The site on this DUF427 domain-containing protein, from an unclassified Marinomonas, posed a problem of mixed chemistry. Leucines, a proline and aromatic rings lay among charged side chains and exposed backbone, so a nanobody had to cover nonpolar surface without stranding polar groups. All structures and binding effects described here were computed rather than measured, and should be read as predictions.

Target sequence: MLKKAPGFIDNPLHKIVITPSNTTAKVSYEGHVIAMSSHLLILDEAGLSKVVYIPVKDIKMSLLAENQHKTYCPYKGHASYWSLMLEKKTIENLAWGYKSPFLECESLINHLAFYQNKVEIELIG

Starting nanobody: QVQLVETGGGLVQPGGSLRLSCAASGFTFSKNAMGWARQVPGKGLEWVSYIWIDGEAAYQDSVKGRFTISRDNAKSTVYLQMNSLKPEDTAVYYCATERGTSDPSDYSRSWGQGTQVTVSS

Predicted complex (target, then binder):
Amino acid sequence: MLKKAPGFIDNPLHKIVITPSNTTAKVSYEGHVIAMSSHLLILDEAGLSKVVYIPVKDIKMSLLAENQHKTYCPYKGHASYWSLMLEKKTIENLAWGYKSPFLECESLINHLAFYQNKVEIELIG
Amino acid sequence: QVQLVETGGGLVQPGGSLRLSCAASGFTFSKNAMGWARQVPGKGLEWVSYIWIDGEAAYQDSVKGRFTISRDNAKSTVYLQMNSLKPEDTAVYYCATERGTSDPSDYSRSWGQGTQVTVSS
């Protein structure tokens, strides 16, 4: 059972909106396609940059390796991180996700987001 | 070092107005949400108003229509205009910011020293 976010208990004026989108996202690094999905979640914290979350089923997880890095957000939960493992290089911590997000962000389960400065994210149609 | 410095508190009669200011430094002001919280005597800390980087604002129900939050990114300053003040608005008002919420990073929250607002006959 997911817990209520302590951040929203402490600051009920904070706002996060997560909206499904049928726009197609293609995530790639130097020509390697990492993910392609038309079943996106768009996370919008009012006035901040929108973040695209992609279902794990649409991500080529065989290219990714989870590591020990973690961060914490009192609104979303503890983030886990994945690195891109290519034959001769590793791109560290290019993706994150919440394995057990707080209740208000429950829909993020089984989704990852990617850093826009580390990958190419193309939105099609 | 993050610094938040509130000014503008004082004693005012019921129905009066005050304008609080919070000068911020030590972080990228324009990329962070800002807020005001207050410590009412005998109660815990409660958020009063919050303003995001695009200027969208939210208010606690008890102050809606009376208080207005605004920001001036060029001056790295957030304001709280408080009109139609009531004795129950008596509190120490704190300026605050939160960082690390949209992209994952270590979350942090910073507070000013507070400014006293007293609404009394």
């Amino acid at each position: 059972m997911l817990k209520k976010a302590p951040g929203f208990i402490d600051n009920p004026l904070h706002k996060i909106v997560i909206t499904p989108s049928n726009t197609t996202a293609k995530v790639s690094y130097e020509g390697h396609v990492i993910a392609m999905s038309s079943h996106l979640l768009i996370l919008d914290e009012a006035g901040l940059s929108k973040v695209v979350y992609i279902p794990v089923k649409d991500i080529k997880m065989s290219l990714l390796a989870e590591n020990q890095h973690k961060t914490y957000c009192p609104y979303k939960g503890h983030a886990s991180y994945w690195s891109l493992m290519l034959e001769k290089k590793t791109i560290e911590n290019l993706a994150w996700g919440y394995k057990s997000p707080f209740l208000e962000c429950e829909s993020l389960i089984n989704h990852l987001a990617f850093y826009q400065n580390k990958v190419e994210i193309e939105l099609i149609g | 070092q993050v610094q938040l410095v509130e000014t503008g508190g004082g004693l005012v009669q019921p129905g009066g107005s005050l304008r609080l200011s919070c000068a911020a430094s030590g972080f990228t002001f324009s990329k962070n949400a800002m807020g005001w919280a207050r410590q009412v005597p005998g109660k815990g800390l409660e958020w009063v108003s919050y303003i995001w980087i695009d200027g969208e604002a939210a208010y606690q129900d008890s102050v809606k229509g009376r208080f207005t939050i605004s920001r001036d990114n060029a001056k790295s300053t957030v304001y709280l205009q408080m009109n139609s003040l009531k004795p129950e608005d008596t509190a120490v008002y704190y300026c605050a910011t939160e960082r690390g919420t949209s992209d994952p990073s270590d979350y942090s929250r910073s507070w000013g020293q507070g400014t006293q607002v007293t609404v009394s006959s």

Numbering is sequential along each chain, without an antibody scheme. Every mutation was made in the binder, on the best design so far, called the baseline.

## Design 1: I53T, T101I, R109I

Together, I53T, T101I and R109I raised predicted affinity and formed the new baseline. In CDR2, Thr53 traded packing against target Gly47 and Leu48 for a hydrogen bond to the Gly47 backbone. In CDR3, Ile101 kept threonine's contacts with target His14, Tyr75 and Lys76 and also reached Glu45 and Leu48, while Ile109 gave up a salt bridge to target Asp10. The extra nonpolar surface at 101 plausibly helped, but this design could not separate the three effects.

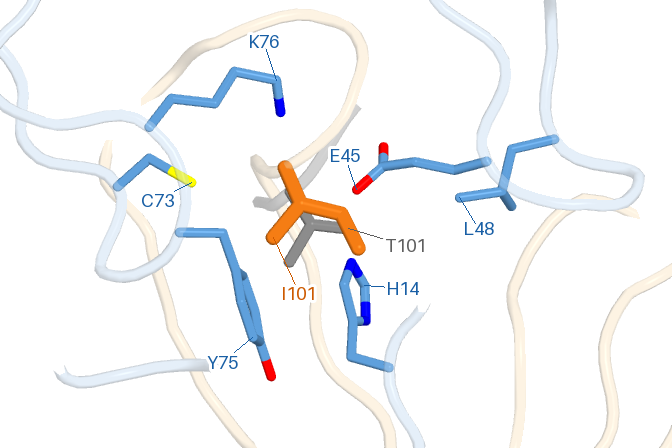
T101I is shown with the old side chain gray, the new one orange, and target residues including His14, Leu48 and Tyr75 blue. Each close-up shows one of several predicted models, with close polar atoms joined by dashes; the discussion ignores those that don't recur across predictions.

## Design 2: I101T

Reversing one mutation with I101T made the modelled interaction much weaker. With isoleucine's broad packing removed, no reliable binding arrangement emerged. Threonine had been accommodated in the starting nanobody, so the need for isoleucine apparently depended on the accompanying mutations.

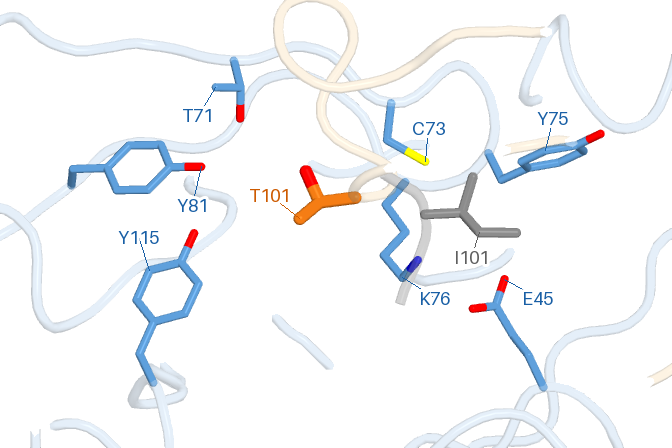
I101T is overlaid on the baseline pose near target Glu45, Tyr75 and Lys76.

## Design 3: P104L

With P104L, predicted affinity was far lower. Pro104 in CDR3 had rested against target Trp96 while its backbone hydrogen-bonded to target Tyr81 and Tyr115. The leucine variant could not be placed with confidence. Proline restricts backbone rotation and may have held the loop in shape for those bonds.

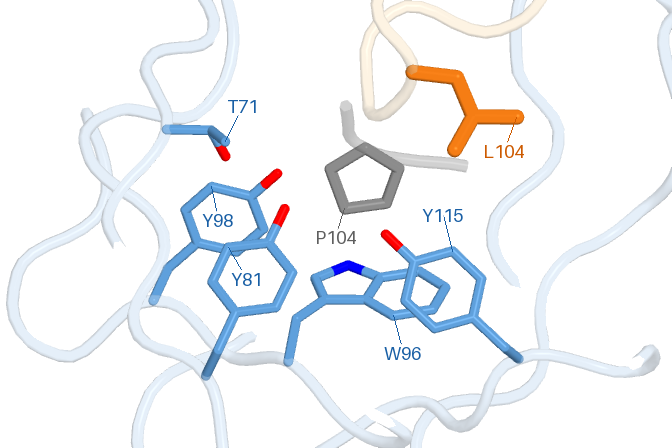
P104L is shown with target Tyr81, Trp96 and Tyr115.

## Design 4: Y59F, S105R

Pairing Y59F with S105R weakened the modelled interaction, and neither was kept. Position 59 in CDR2 only grazed target Leu13 with either ring. In CDR3, Ser105 had made marginal contact, whereas Arg105 lay against target Tyr115. These contacts did not explain the decline.

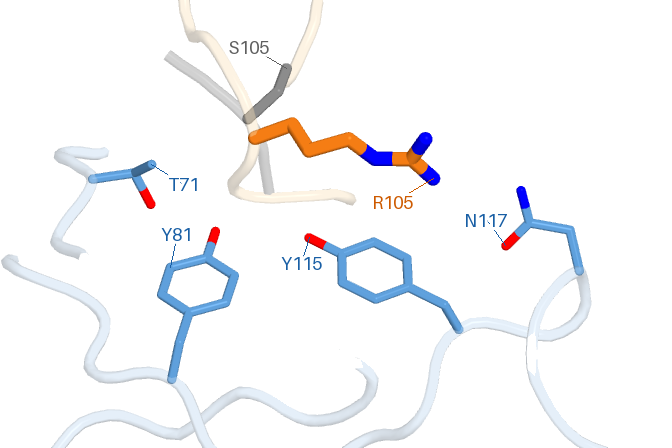
S105R appears beside target Thr71, Tyr81 and Tyr115.

## Design 5: Y50N, W52A

Y50N and W52A, both in CDR2, strengthened the modelled interaction and were carried forward. Asn50 retained contact with target Leu13 and added a hydrogen bond to Asn11. Binder Trp52 had covered target Leu13, Lys15, His14 and Ala46, of which alanine kept only Ala46. Binder Asp54 and Ile101 also lost some packing. Smaller residues may have suited this partly polar patch better than two bulky rings, although neither mutation was tested alone.

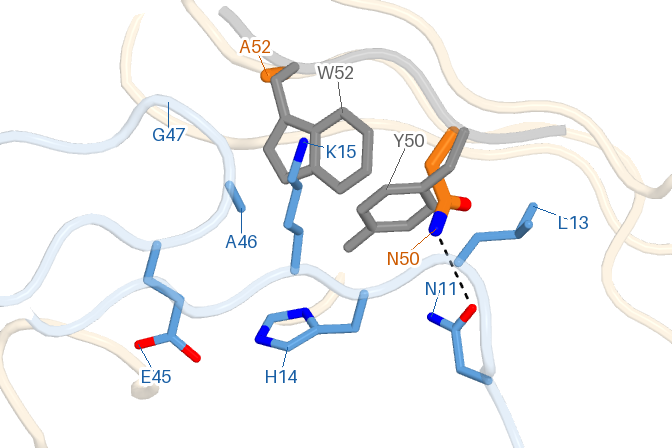
W52A and Y50N are shown with target Asn11, Leu13 and Ala46.

## Design 6: S102L, D103S, P104I

The CDR3 mutations S102L, D103S and P104I sharply lowered predicted affinity. In the baseline, Ser102 touched target Leu48, Asp103 made only glancing contact, and Pro104 engaged target Tyr81, Trp96 and Tyr115. The variant had no dependable pose. Losing proline was a reasonable suspect after design 3, but its neighbours could have contributed.

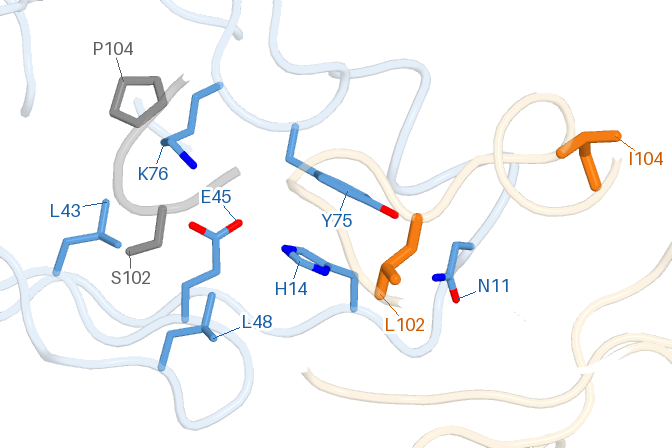
P104I and S102L are overlaid on the baseline pose with target Glu45, Leu48 and Tyr75.

## Design 7: K31F, S102M

Combining K31F and S102M left the modelled interaction far weaker. Lys31 in CDR1 had merely brushed target Leu48, against which binder Ser102 sat. Larger hydrophobic residues might seem natural partners for a leucine, yet the complex became uncertain, perhaps through crowding.

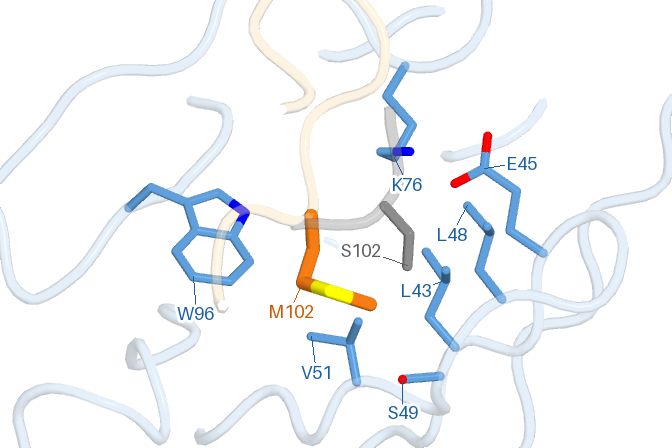
S102M is shown among target Glu45, Leu48 and Val51.

## Design 8: I101T

I101T, now made on the design 5 baseline, again gave much lower predicted affinity. Ile101 had contacted target Leu48 and Cys73, with a backbone hydrogen bond to Lys76, and threonine yielded no trustworthy placement. Both side chains branch near the backbone, so isoleucine's greater reach and nonpolar character probably made the difference.

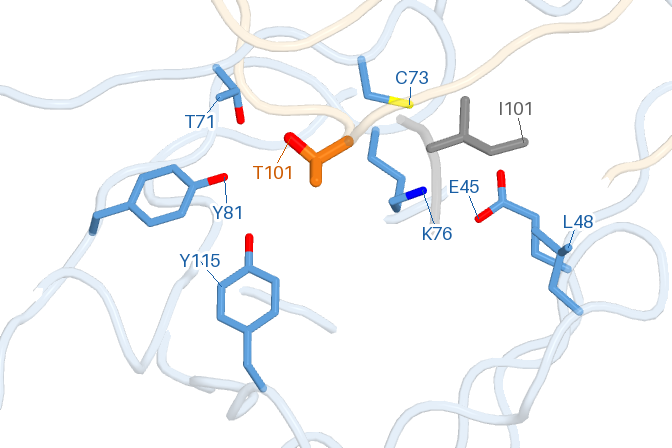
I101T is superimposed on the baseline pose beside target Leu48, Cys73 and Lys76.

## Design 9: D103T

D103T produced higher predicted affinity and joined the baseline. Aspartate had only skimmed target Val51, Trp96 and Tyr115, whereas threonine settled against both aromatic rings. A neutral residue with a methyl group likely suited that surface better than a carboxylate, which is costly to remove from water. Elsewhere, binder Asn50 gained a hydrogen bond to the backbone of target Leu13, and binder Pro104 lost its bond to target Tyr81.

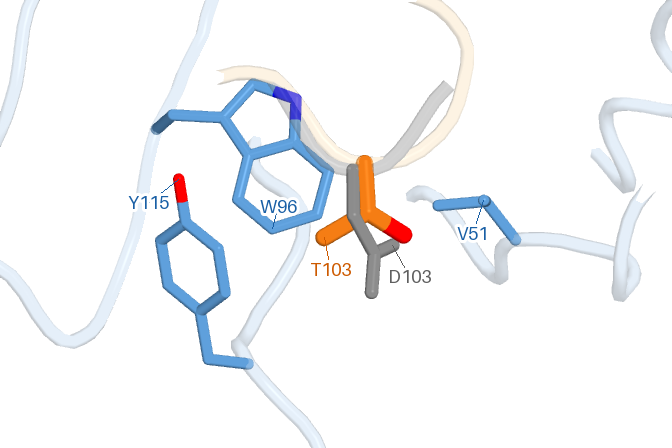
D103T is shown with target Val51, Trp96 and Tyr115.

## Design 10: P104E

After P104E, the modelled interaction got much weaker. Proline's contacts with target Trp96 and Tyr115 gave way to a backbone hydrogen bond to target His69, and the nanobody shifted. Some contacts formed elsewhere, but binder Ser102 and Thr103 lost their packing. Both a charged and a hydrophobic replacement had now fared poorly, suggesting that proline's shape mattered.

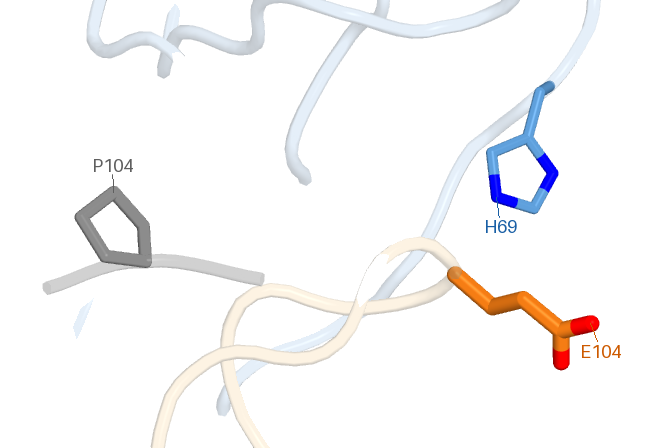
P104E appears near target His69, with the old binder laid onto the new pose.

## Design 11: T53P

T53P made the modelled interaction stronger and was retained. This CDR2 position exchanged its hydrogen bond to the backbone of target Gly47 for nonpolar contact with Leu48. Binder Ala52 now met target Gly47, and binder Ile101 regained target Tyr75 while leaving Glu45. Better packing, possibly with a stiffer loop, seemed to outweigh the lost bond.

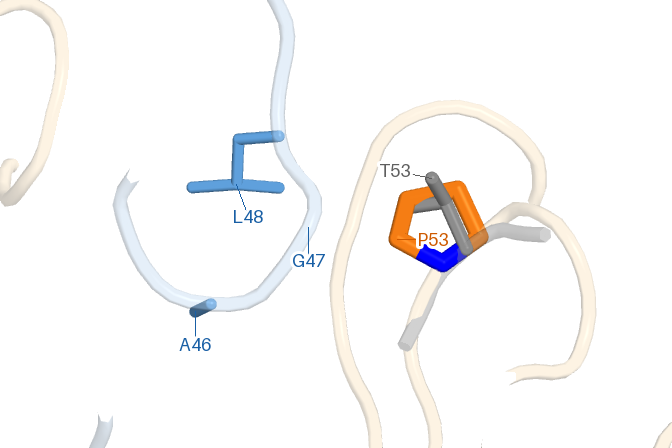
T53P is shown beside target Ala46, Gly47 and Leu48.

## Design 12: Y107F

With Y107F, predicted affinity fell steeply. Tyr107 in CDR3 had leaned on target Pro74, and removing just its hydroxyl left the binding geometry unresolved. No hydrogen bond from that hydroxyl to the target was evident, so the contacts did not account for so large an effect.

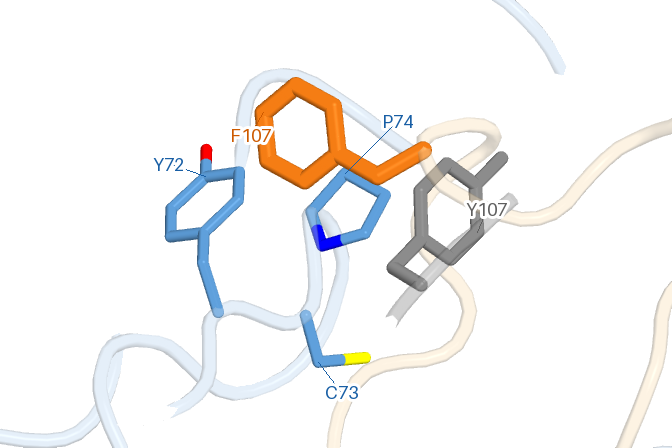
Y107F is overlaid on the baseline pose near target Tyr72, Cys73 and Pro74.

## Design 13: A58N, S102G

A58N with S102G raised predicted affinity, and the pair entered the baseline. In CDR2, Ala58 had scarcely reached target Leu13, while Asn58 lay against target Lys15 and hydrogen-bonded to it. Gly102 replaced serine's contact with target Leu48 with a backbone hydrogen bond to Glu45. Binder Ile101 recovered target His14 but lost its bond to Lys76. The new amide, glycine's backbone freedom, or both could have supplied the gain.

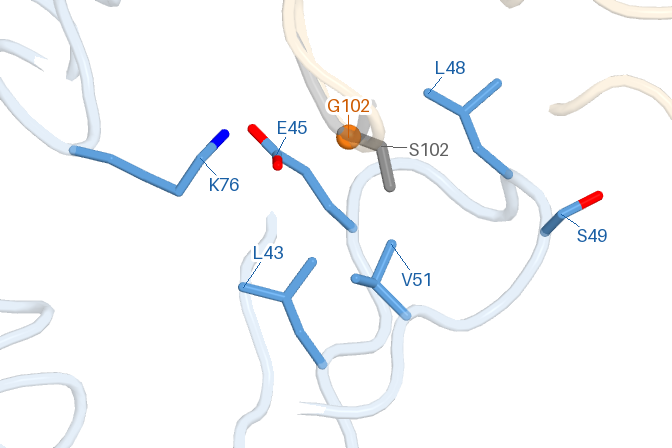
S102G is shown with target Glu45, Leu48 and Lys76.

## Design 14: S105L

S105L greatly weakened the modelled interaction. Ser105 had made only faint contact with target Thr71, yet the leucine variant found no convincing pose. The contacts offered little explanation, though the arginine in design 4 was also consistent with this loop position preferring a small residue.

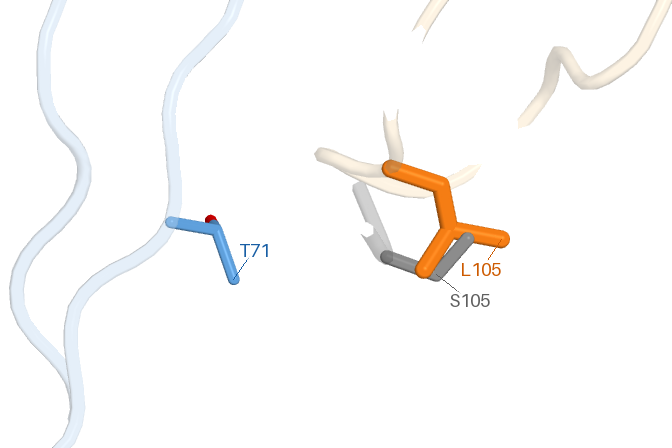
S105L appears next to target Thr71.

## Design 15: G102L, P104I, Y107L

For G102L, P104I and Y107L together, predicted affinity was far lower. The replaced residues had engaged target Glu45, the Trp96 and Tyr115 pair, and Pro74, respectively. No reliable complex remained to inspect, and the loss could not be assigned to one mutation.

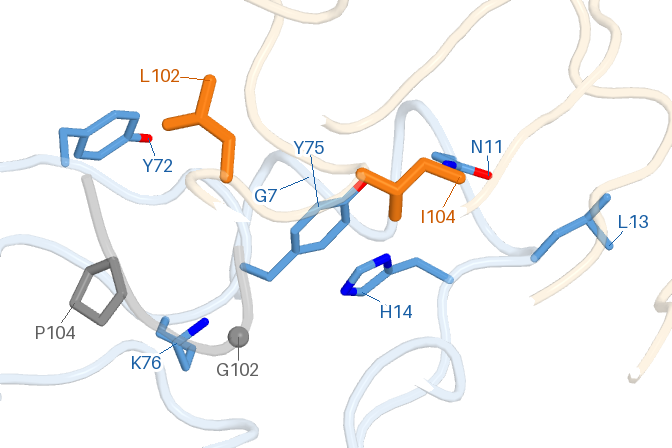
P104I and G102L are overlaid on the baseline pose with target His14, Tyr75 and Lys76.

## Design 16: N32P, N50D

N32P and N50D gave a much weaker modelled interaction. Asn32 in CDR1 had lightly touched target Leu48, and binder Asn50 had bonded to the backbone of target Leu13. The variant's placement was uncertain. Charged aspartate cannot donate a hydrogen bond as asparagine does, and proline may have distorted CDR1, so either could have been responsible.

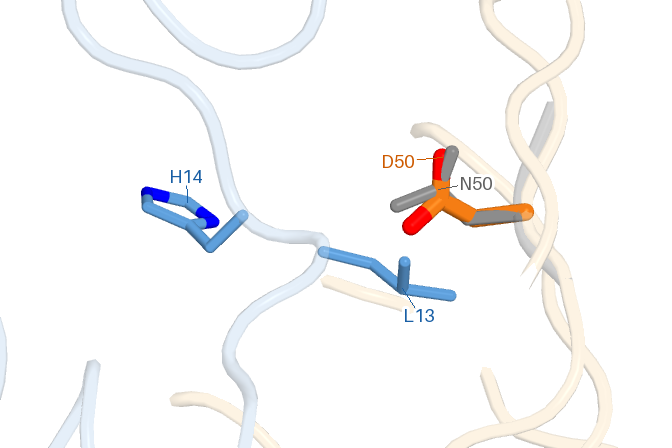
N50D is laid onto the baseline pose beside target Leu13 and His14.

## Design 17: Y107R

Y107R lowered predicted affinity by a wide margin. The ring that had met target Pro74 became a flexible, charged chain, and no pose could be trusted. Aromatic rings often pair well with proline, but design 12 suggested that a ring alone was insufficient.

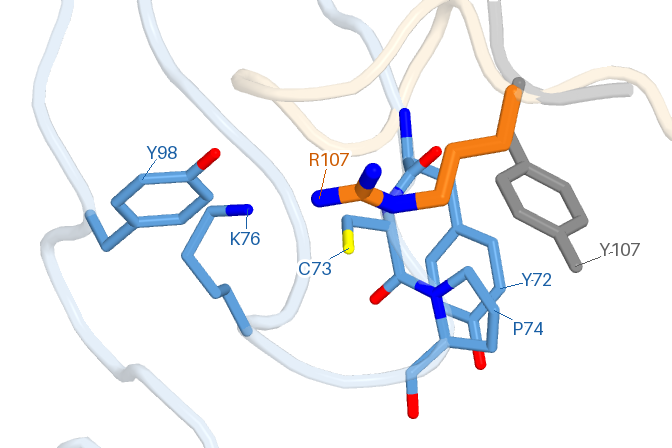
Y107R is superimposed on the baseline pose near target Tyr72, Pro74 and Lys76.

## Design 18: A33N, T103D, Y107F

With A33N, T103D and Y107F, the modelled interaction became far weaker. Position 33 in CDR1 stayed at the fringe of target Ala46 and Leu48, while Asp103 lost threonine's hold on target Trp96 and Tyr115. Binder Phe107 touched target Pro74 and Tyr75, but the nanobody moved and its hydrogen bonds to target Lys15 and Glu45 disappeared. Designs 9 and 12 made both CDR3 mutations likely contributors.

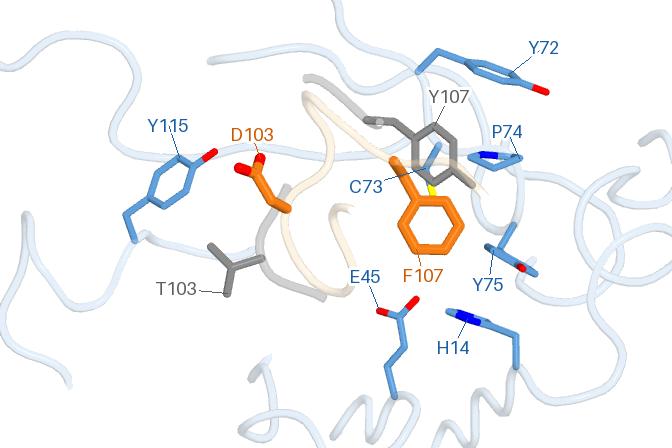
Y107F and T103D are shown with target Pro74, Tyr75 and Tyr115.

## The resulting nanobody

Design 13 was the best overall, with far higher predicted affinity than the start and a confidently modelled interface. It carried Y50N, W52A, I53P, A58N, T101I, S102G, D103T and R109I.

Final sequence: QVQLVETGGGLVQPGGSLRLSCAASGFTFSKNAMGWARQVPGKGLEWVSNIAPDGEANYQDSVKGRFTISRDNAKSTVYLQMNSLKPEDTAVYYCATERGIGTPSDYSISWGQGTQVTVSS

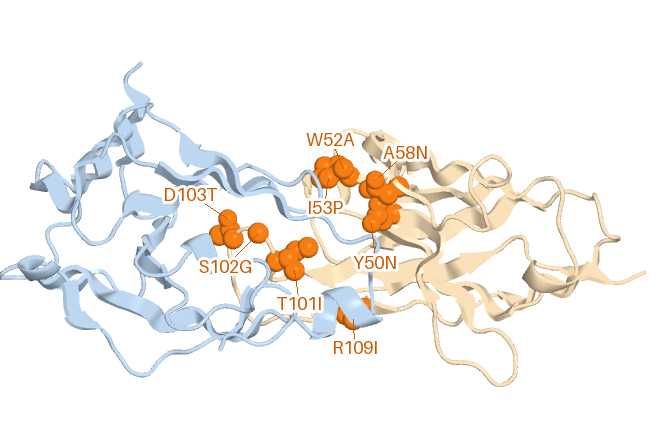
The whole final complex shows the target in pale blue, the binder in pale orange, and side chains that differ from the start as orange spheres.

In CDR3, the predictions favored nonpolar Ile101 against target His14, Leu48 and Tyr75, neutral Thr103 and rigid Pro104 at target Trp96 and Tyr115, and tyrosine specifically at 107 against target Pro74. They also favored a small residue at 102, where the glycine backbone bonded to target Glu45. Binder Glu98 hydrogen-bonded to target Asn11 and Tyr75, and framework Trp47 covered target Asn11 and Leu13, although neither binder residue was varied.

In CDR2, the favored pattern was compact Ala52 and Pro53 beside target Gly47 and Leu48, with asparagines at 50 and 58 bonding to the target's Leu13 backbone and Lys15. Of these, only Pro53 was tested alone.

The predictions argued against threonine at binder position 101, aspartate at 103, leucine at 105, and replacing Pro104 or Tyr107. Bulky residues at 102 and aspartate at 50 also looked unfavorable, though that evidence came only from combined mutations.